# Designing a minibinder against a CopG family ribbon-helix-helix protein

The surface this binder covers is a stretch of beta sheet, together with an adjoining loop and nearby helices, on a CopG family ribbon-helix-helix protein from a Spirochaetaceae bacterium. Hydrophobic, polar and positively charged side chains all lie within it.

The target sequence is: MPVEGTMGSTTRFGVSMDGDLVELLDQFAVAGGHANRSEALRSLVRNELTSDTSVGDGDDVVGIVTLIYRTGKRLPSVAVSAYPSLRISANLQLHIERQSCIKLLVVQGTAGDVRGWAARLTSRQGVIGRLTICATGEILRELRR

The starting design, a 78-residue minibinder, is: DNPFDKITSLESLQKVLAEYPSITSTPYLLKDGTKIYKVYFDRDYPNYKYHYFHRVGDKVTRISKKEFEILKKLVKNQ

Backbone model:
Amino acid sequence: MPVEGTMGSTTRFGVSMDGDLVELLDQFAVAGGHANRSEALRSLVRNELTSDTSVGDGDDVVGIVTLIYRTGKRLPSVAVSAYPSLRISANLQLHIERQSCIKLLVVQGTAGDVRGWAARLTSRQGVIGRLTICATGEILRELRR
Amino acid sequence: DNPFDKITSLESLQKVLAEYPSITSTPYLLKDGTKIYKVYFDRDYPNYKYHYFHRVGDKVTRISKKEFEILKKLVKNQ
């Protein structure tokens, strides 16, 4: 009998990952009911790329960028001409113990500019970072009344 | 190559802050609606070298520490 499965367009690849991070991934897999690491990874990638992109690149947003890194780590400069709508509303640095810093940046701009600018920081090796889109233009206008 | 010397307007302040996430800027809103800023590189921890600015509308001017401390007495609050 013929095979009913999807034709194989699946790409296989390997990754190196710190043991501590693998433990977190396995905990995520258990909590989410995923059968294995690969399923958990597919779920994380899908959720990051599809469900969180409902805001269009041209929409005005407020975002929060949270960065955690070792004291003494230099954050990269960013070529800002690529992100002309970006504005910094707040900037906070905190030292945790002697060894770690938290940088909190509240930013405004188009979602495309905010995402692009934030990615220059959150993708940096040695930085644990996240961008959270907090408000869109309509909601932001409502709050300013 | 001193990014603080580029700060002469609200636009240039925003460009510097966006270009250098490693610069921290602490704003203080004054009773007259203007703002003053204490600005520094994170990397200078723990011996920060502070730079001070006063914003009026779109114009931003460097001020001395002495001027900053005088103006800080006018911070808007209860």

At the outset, the binder's first helix lies against target Val80, Arg87 and Ile88. The loop and strand that follow reach target Val78, Asn91, Lys103 and Leu121, while a later binder loop meets target Thr71, Arg74, Gln93 and His95. Every structure here is predicted, and every outcome is a computed assessment of the interface rather than a measurement. Each variant is made from the best design so far and compared with it.

1. Does A18R compromise recognition of the target? Yes, predicted recognition suffers. Ala18, in the binder's first helix, rests against target Ile88. Arginine keeps the backbone hydrogen bond to target Trp117, but trades Ile88 for packing and a hydrogen bond with target Leu86, and brings its positive charge near target Arg87. The lost hydrophobic contact and the repulsion may together outweigh the gains.

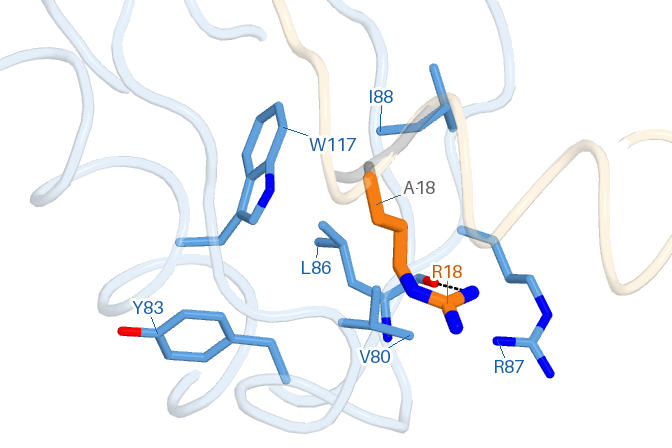
A18R is shown with target Val80, Leu86, Arg87, Ile88 and Trp117, with the old side chain in gray, the new one in orange and target residues in blue. The close-ups each come from a single predicted structure, whose polar contacts are dashed; the text counts only contacts that most of the models share.

2. Does P21E leave binding intact? No, it is predicted to impair binding. Binder Pro21, in the loop after the first helix, nestles against target Val78 and Leu121, and its backbone hydrogen-bonds to target Lys103. The glutamate variant cannot be placed reliably, so its contacts are unknown. A flexible, charged side chain is probably a poor substitute for a compact, rigid ring in this hydrophobic spot.

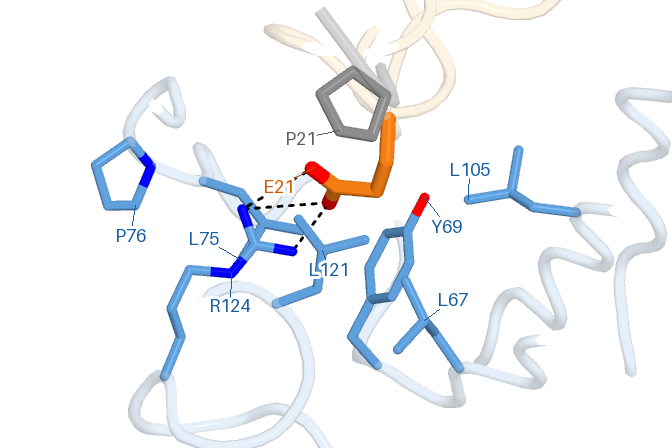
P21E is shown among target Tyr69, Leu75, Pro76, Leu121 and Arg124.

3. How does the D42T variant stack up against the best design so far? It falls far behind in predicted binding. Asp42, in the binder's later loop, lies against target Gln93 and forms a salt bridge with target Lys103. Threonine has no charge to offer that lysine, which may explain the drop, although the prediction yields no dependable arrangement of the complex to inspect.

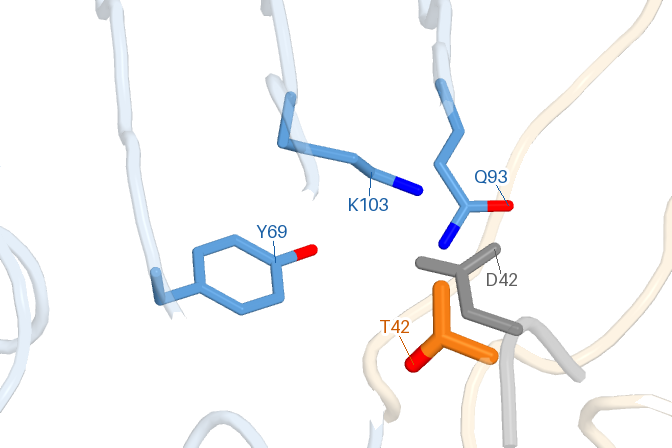
D42T is laid onto the earlier design's pose, beside target Tyr69, Gln93 and Lys103.

4. Does Q14R tighten or loosen the modelled complex? Neither; it holds about as well as before. Gln14, in the binder's first helix, touches target Arg87 and Ile88 and hydrogen-bonds to the Ile88 backbone. Arginine keeps only the contact with Arg87, a like charge. Gains elsewhere, including a hydrogen bond from binder Asp42 to target Tyr69, may offset the cost.

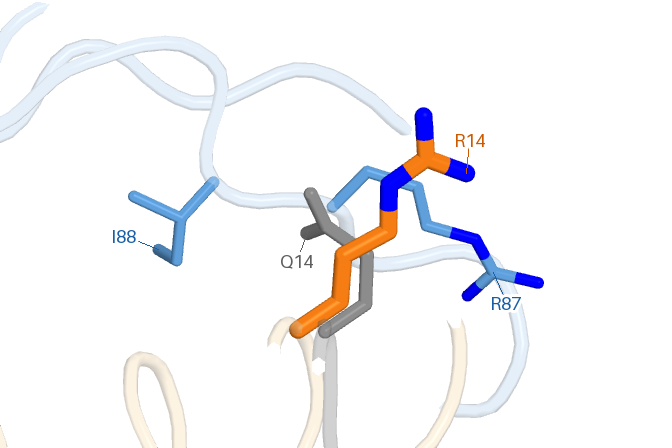
Q14R is shown beside target Arg87 and Ile88.

5. Would R43K be a step backward for this binder? No, the prediction is more like standing still. Binder Arg43, in the later loop, lies against target Arg74, putting positive charges close together. Lysine preserves both the contact and the likely repulsion, so the starting design remains the best design so far.

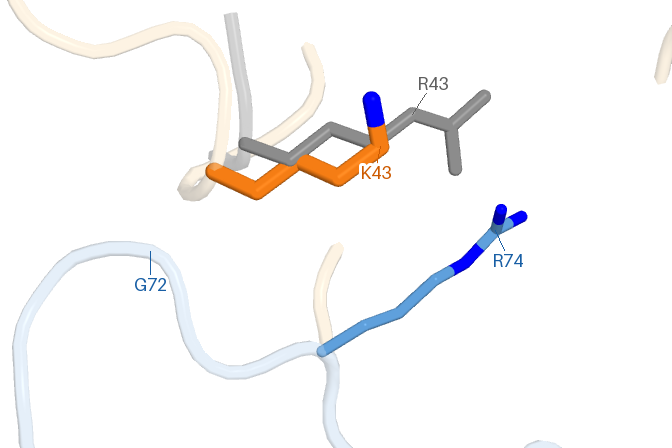
R43K is shown beside target Gly72 and Arg74.

6. Does R43D make this a weaker binder? Not weaker; it is predicted to be stronger, in fact. Where binder Arg43 faces a like charge, aspartate forms a salt bridge with target Arg74 and also touches target Gly72. Binder Phe41 now meets Arg74 too, and binder Pro21 and Ser22 engage target Leu75, though Pro21 leaves target Val78. Since lysine changes little here, turning repulsion into attraction is the likely cause. R43D is carried forward.

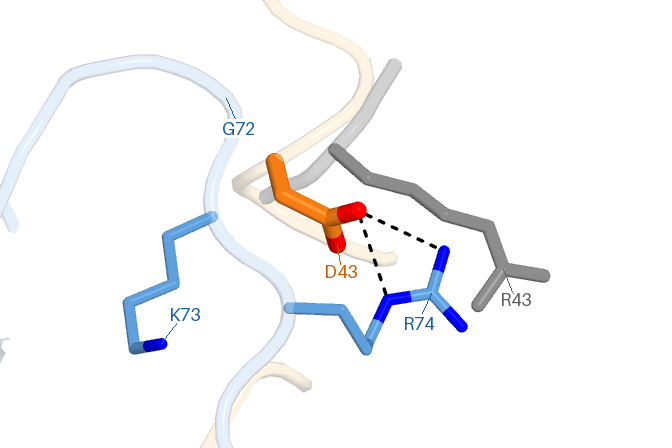
R43D is shown with target Gly72, Lys73 and Arg74.

7. Does V39N compromise recognition of the target? Yes, predicted recognition is severely compromised. Val39, in the binder's second strand, has no lasting contact with the target, and the variant has no trustworthy placement, so contacts do not explain the result. Valine suits beta strands much better than polar asparagine does, and it may support the binder's own fold.

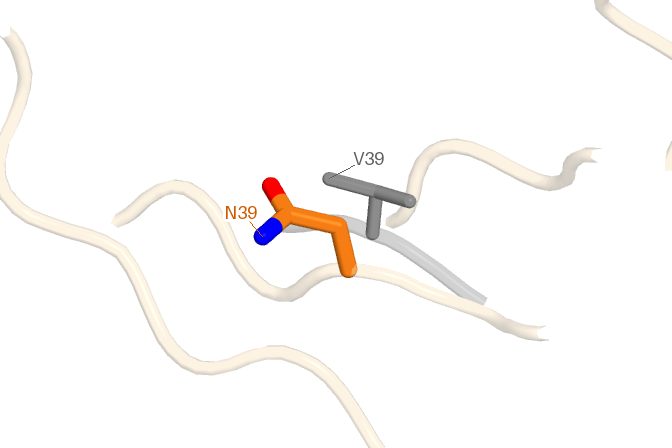
V39N is laid onto the earlier design's pose, with no target residue close enough to draw.

8. Does D42F leave binding intact? No, it greatly impairs computed binding. In the best design so far, binder Asp42 hydrogen-bonds to target Gln93 and pairs with the charge of target Lys103. A phenylalanine side chain can do neither, and the variant's position on the target is uncertain. With small, polar threonine and large, aromatic phenylalanine both faring badly, the missing carboxylate is a plausible common cause.

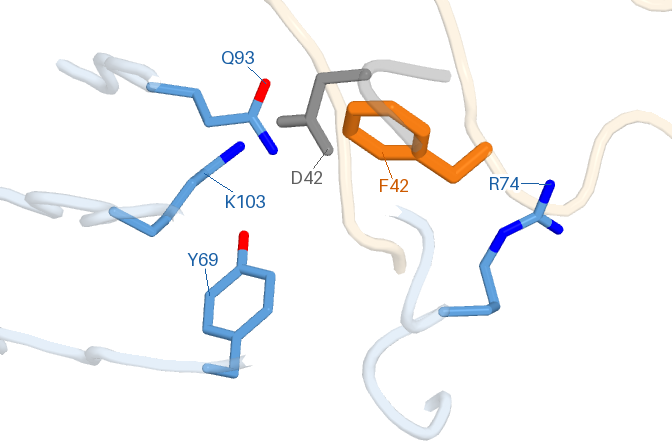
D42F is laid onto the earlier design's pose, near target Tyr69, Arg74, Gln93 and Lys103.

9. How does the D43E variant compare with the best design so far? The two are roughly level in predicted binding. The longer glutamate keeps the salt bridge from this binder loop to target Arg74, while contacts with target Gly72 and Leu75 fall away and binder Pro21 picks up target Val78 and Trp117. Negative charge seems to matter more here than side-chain length. Asp43 stays.

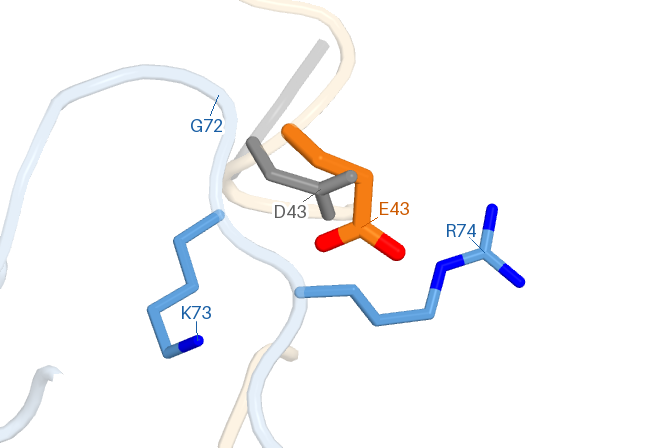
D43E is shown with target Gly72, Lys73 and Arg74.

10. Does Y45L tighten or loosen the modelled complex? Neither; its strength is essentially unchanged. Tyr45, in the binder's later loop, leans on target Thr71 and His95, whereas leucine reaches only His95. The aromatic ring and the Thr71 contact appear dispensable, but removing them brings no gain, and tyrosine is retained.

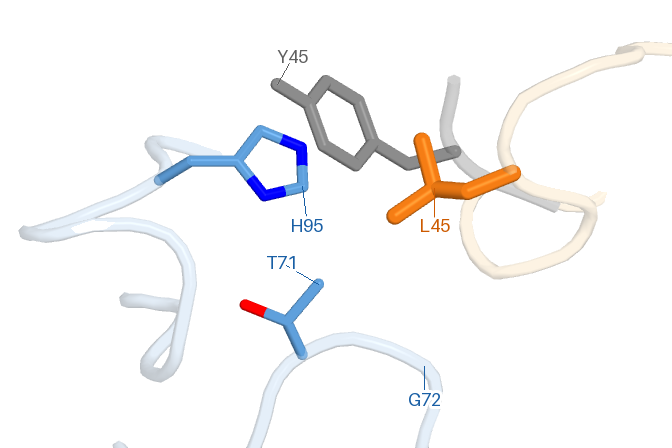
Y45L is shown beside target Thr71, Gly72 and His95.

11. Would Y48W be a step backward? No, expected binding stays about where it is. Binder Tyr48, further along that loop, hydrogen-bonds to target His95, while tryptophan finds no consistent partner. Hydrogen bonds to target Asn91 and Gln93 rearrange, and the one from binder Thr24 to target Lys103 disappears. The bond to His95 seems either minor or readily compensated, and the mutation is not kept.

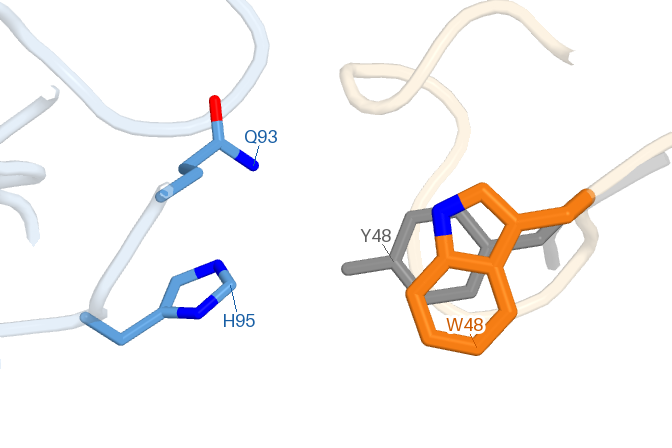
Y48W is shown near target Gln93 and His95.

12. Might T24A make this a weaker binder? No, the prediction is for a stronger one. Thr24, in the binder's first strand, hydrogen-bonds to target Lys103; alanine gives that up and only grazes target Asn91. Among the shifts elsewhere, binder Ala18 gains contact with target Val80, and binder Pro21 gains contact with target Val78 and a backbone hydrogen bond to Asn91. The smaller side chain may let its neighbours settle more snugly. T24A is carried forward alongside R43D.

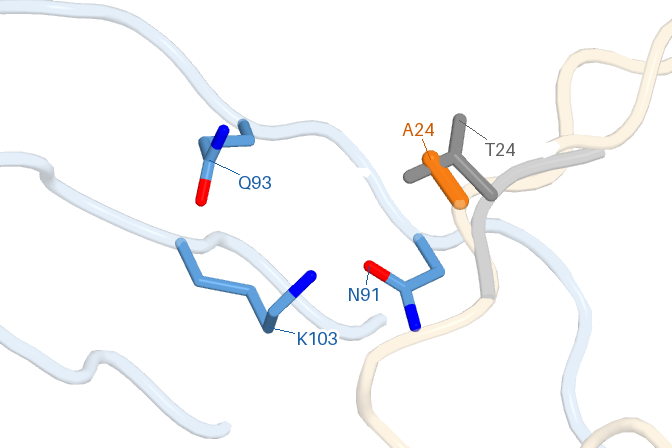
T24A is shown with target Asn91, Gln93 and Lys103.

13. Does V39N compromise recognition when made in the T24A/R43D design? Yes, predicted recognition again falls sharply. Binder Val39 still has no stable contact with the target, and the asparagine variant again lacks a reliable bound arrangement. The repeat fits a structural role within the binder, though it does not prove one.

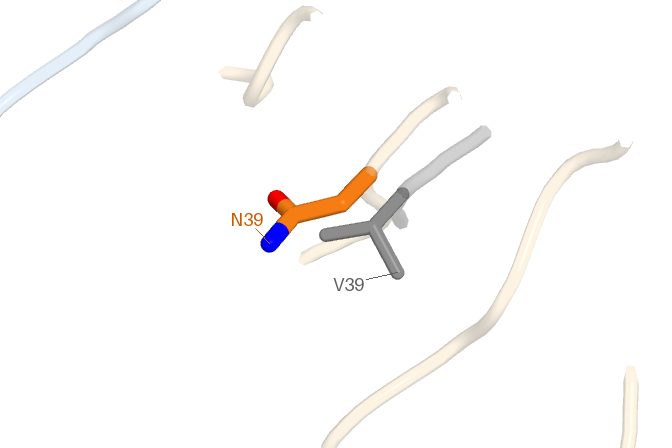
V39N is overlaid on the earlier design's pose, where no target residue is near enough to appear.

14. Does Q14M leave binding intact? Yes, computed binding is essentially untouched. Methionine keeps the binder helix in contact with target Arg87 and Ile88 but lacks glutamine's hydrogen bond to the Ile88 backbone, and binder Ala18 slips off target Val80. Arginine also loses that bond without a net penalty, so it is probably not essential. Gln14 stays.

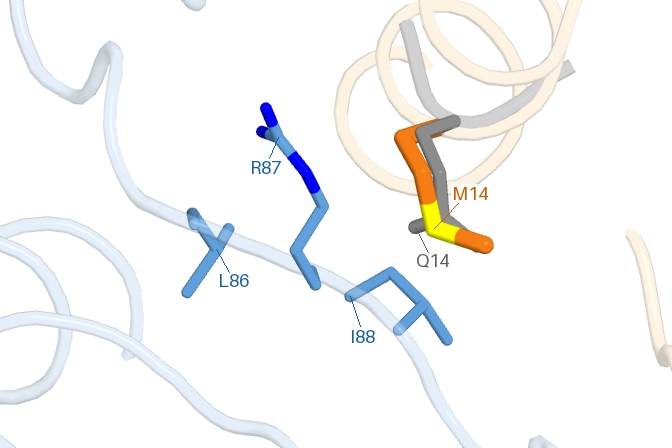
Q14M is shown beside target Leu86, Arg87 and Ile88.

15. How does the A24I variant stack up against the best design so far? It is behind on predicted binding. Isoleucine in the binder's first strand makes fuller contact with target Asn91 than alanine does, but binder Gln14, Ala18 and Pro21 lose their packing against target Ile88, Val80 and Val78, respectively. Isoleucine and threonine both branch close to the backbone and both trail alanine, suggesting that bulk here disturbs the fit nearby.

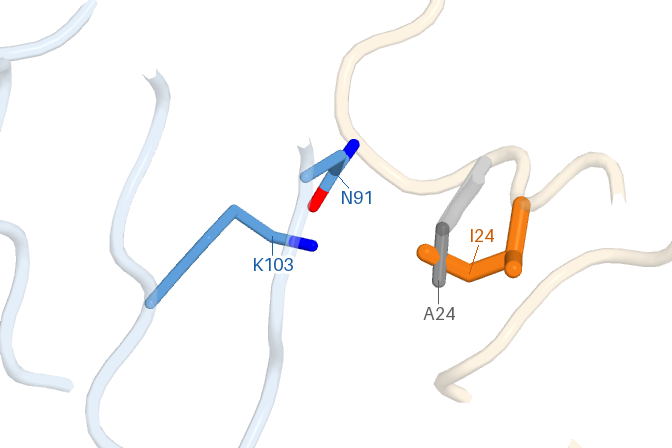
A24I is shown beside target Asn91 and Lys103.

16. Does P21W tighten or loosen the modelled complex? It loosens it greatly. Binder Pro21 now sits against target Leu75, Val78 and Leu121, with its backbone hydrogen-bonded to target Asn91 and Lys103. No convincing placement emerges for the tryptophan variant. Taken with the glutamate result, this suggests that proline's compact shape and backbone restraint matter, and that hydrophobicity alone is not enough.

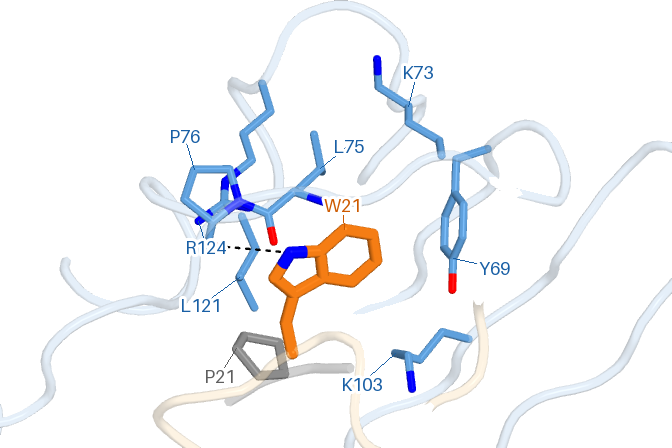
P21W is shown among target Tyr69, Leu75, Pro76, Lys103 and Leu121.

The best design overall is T24A/R43D. It is predicted to bind far better than the starting design, and its interface is modelled with confidence.

Its sequence is: DNPFDKITSLESLQKVLAEYPSIASTPYLLKDGTKIYKVYFDDDYPNYKYHYFHRVGDKVTRISKKEFEILKKLVKNQ

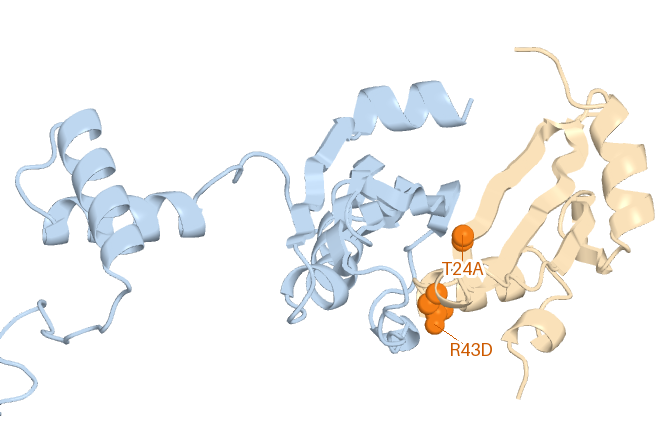
The whole final complex is shown with the target in pale blue, the binder in pale orange and the side chains changed by T24A/R43D as orange spheres.

The predictions favor a binder that meets this target's Lys103 and Arg74 with an acidic loop. Binder Asp42 pairs with Lys103, and both uncharged replacements are very costly. At binder position 43, aspartate or glutamate pairs with Arg74, whereas arginine or lysine sets up a like-charge encounter. In the final design, binder Asp44 also forms a salt bridge with Arg74, though no variant tests its contribution.

Around the first helix and strand, the predictions favor compact binder side chains: Ala18 against target Val80 and Ile88, Pro21 against target Leu75, Val78 and Leu121, and Ala24 beside target Asn91. Binder positions 14, 45 and 48 tolerate the replacements tried but gain nothing from them. The changes to avoid in the binder, by these predictions, are arginine at 18, glutamate or tryptophan at 21, branched bulk at 24, loss of negative charge at 42 or 43, and asparagine in place of Val39, which appears to matter without steadily touching the target.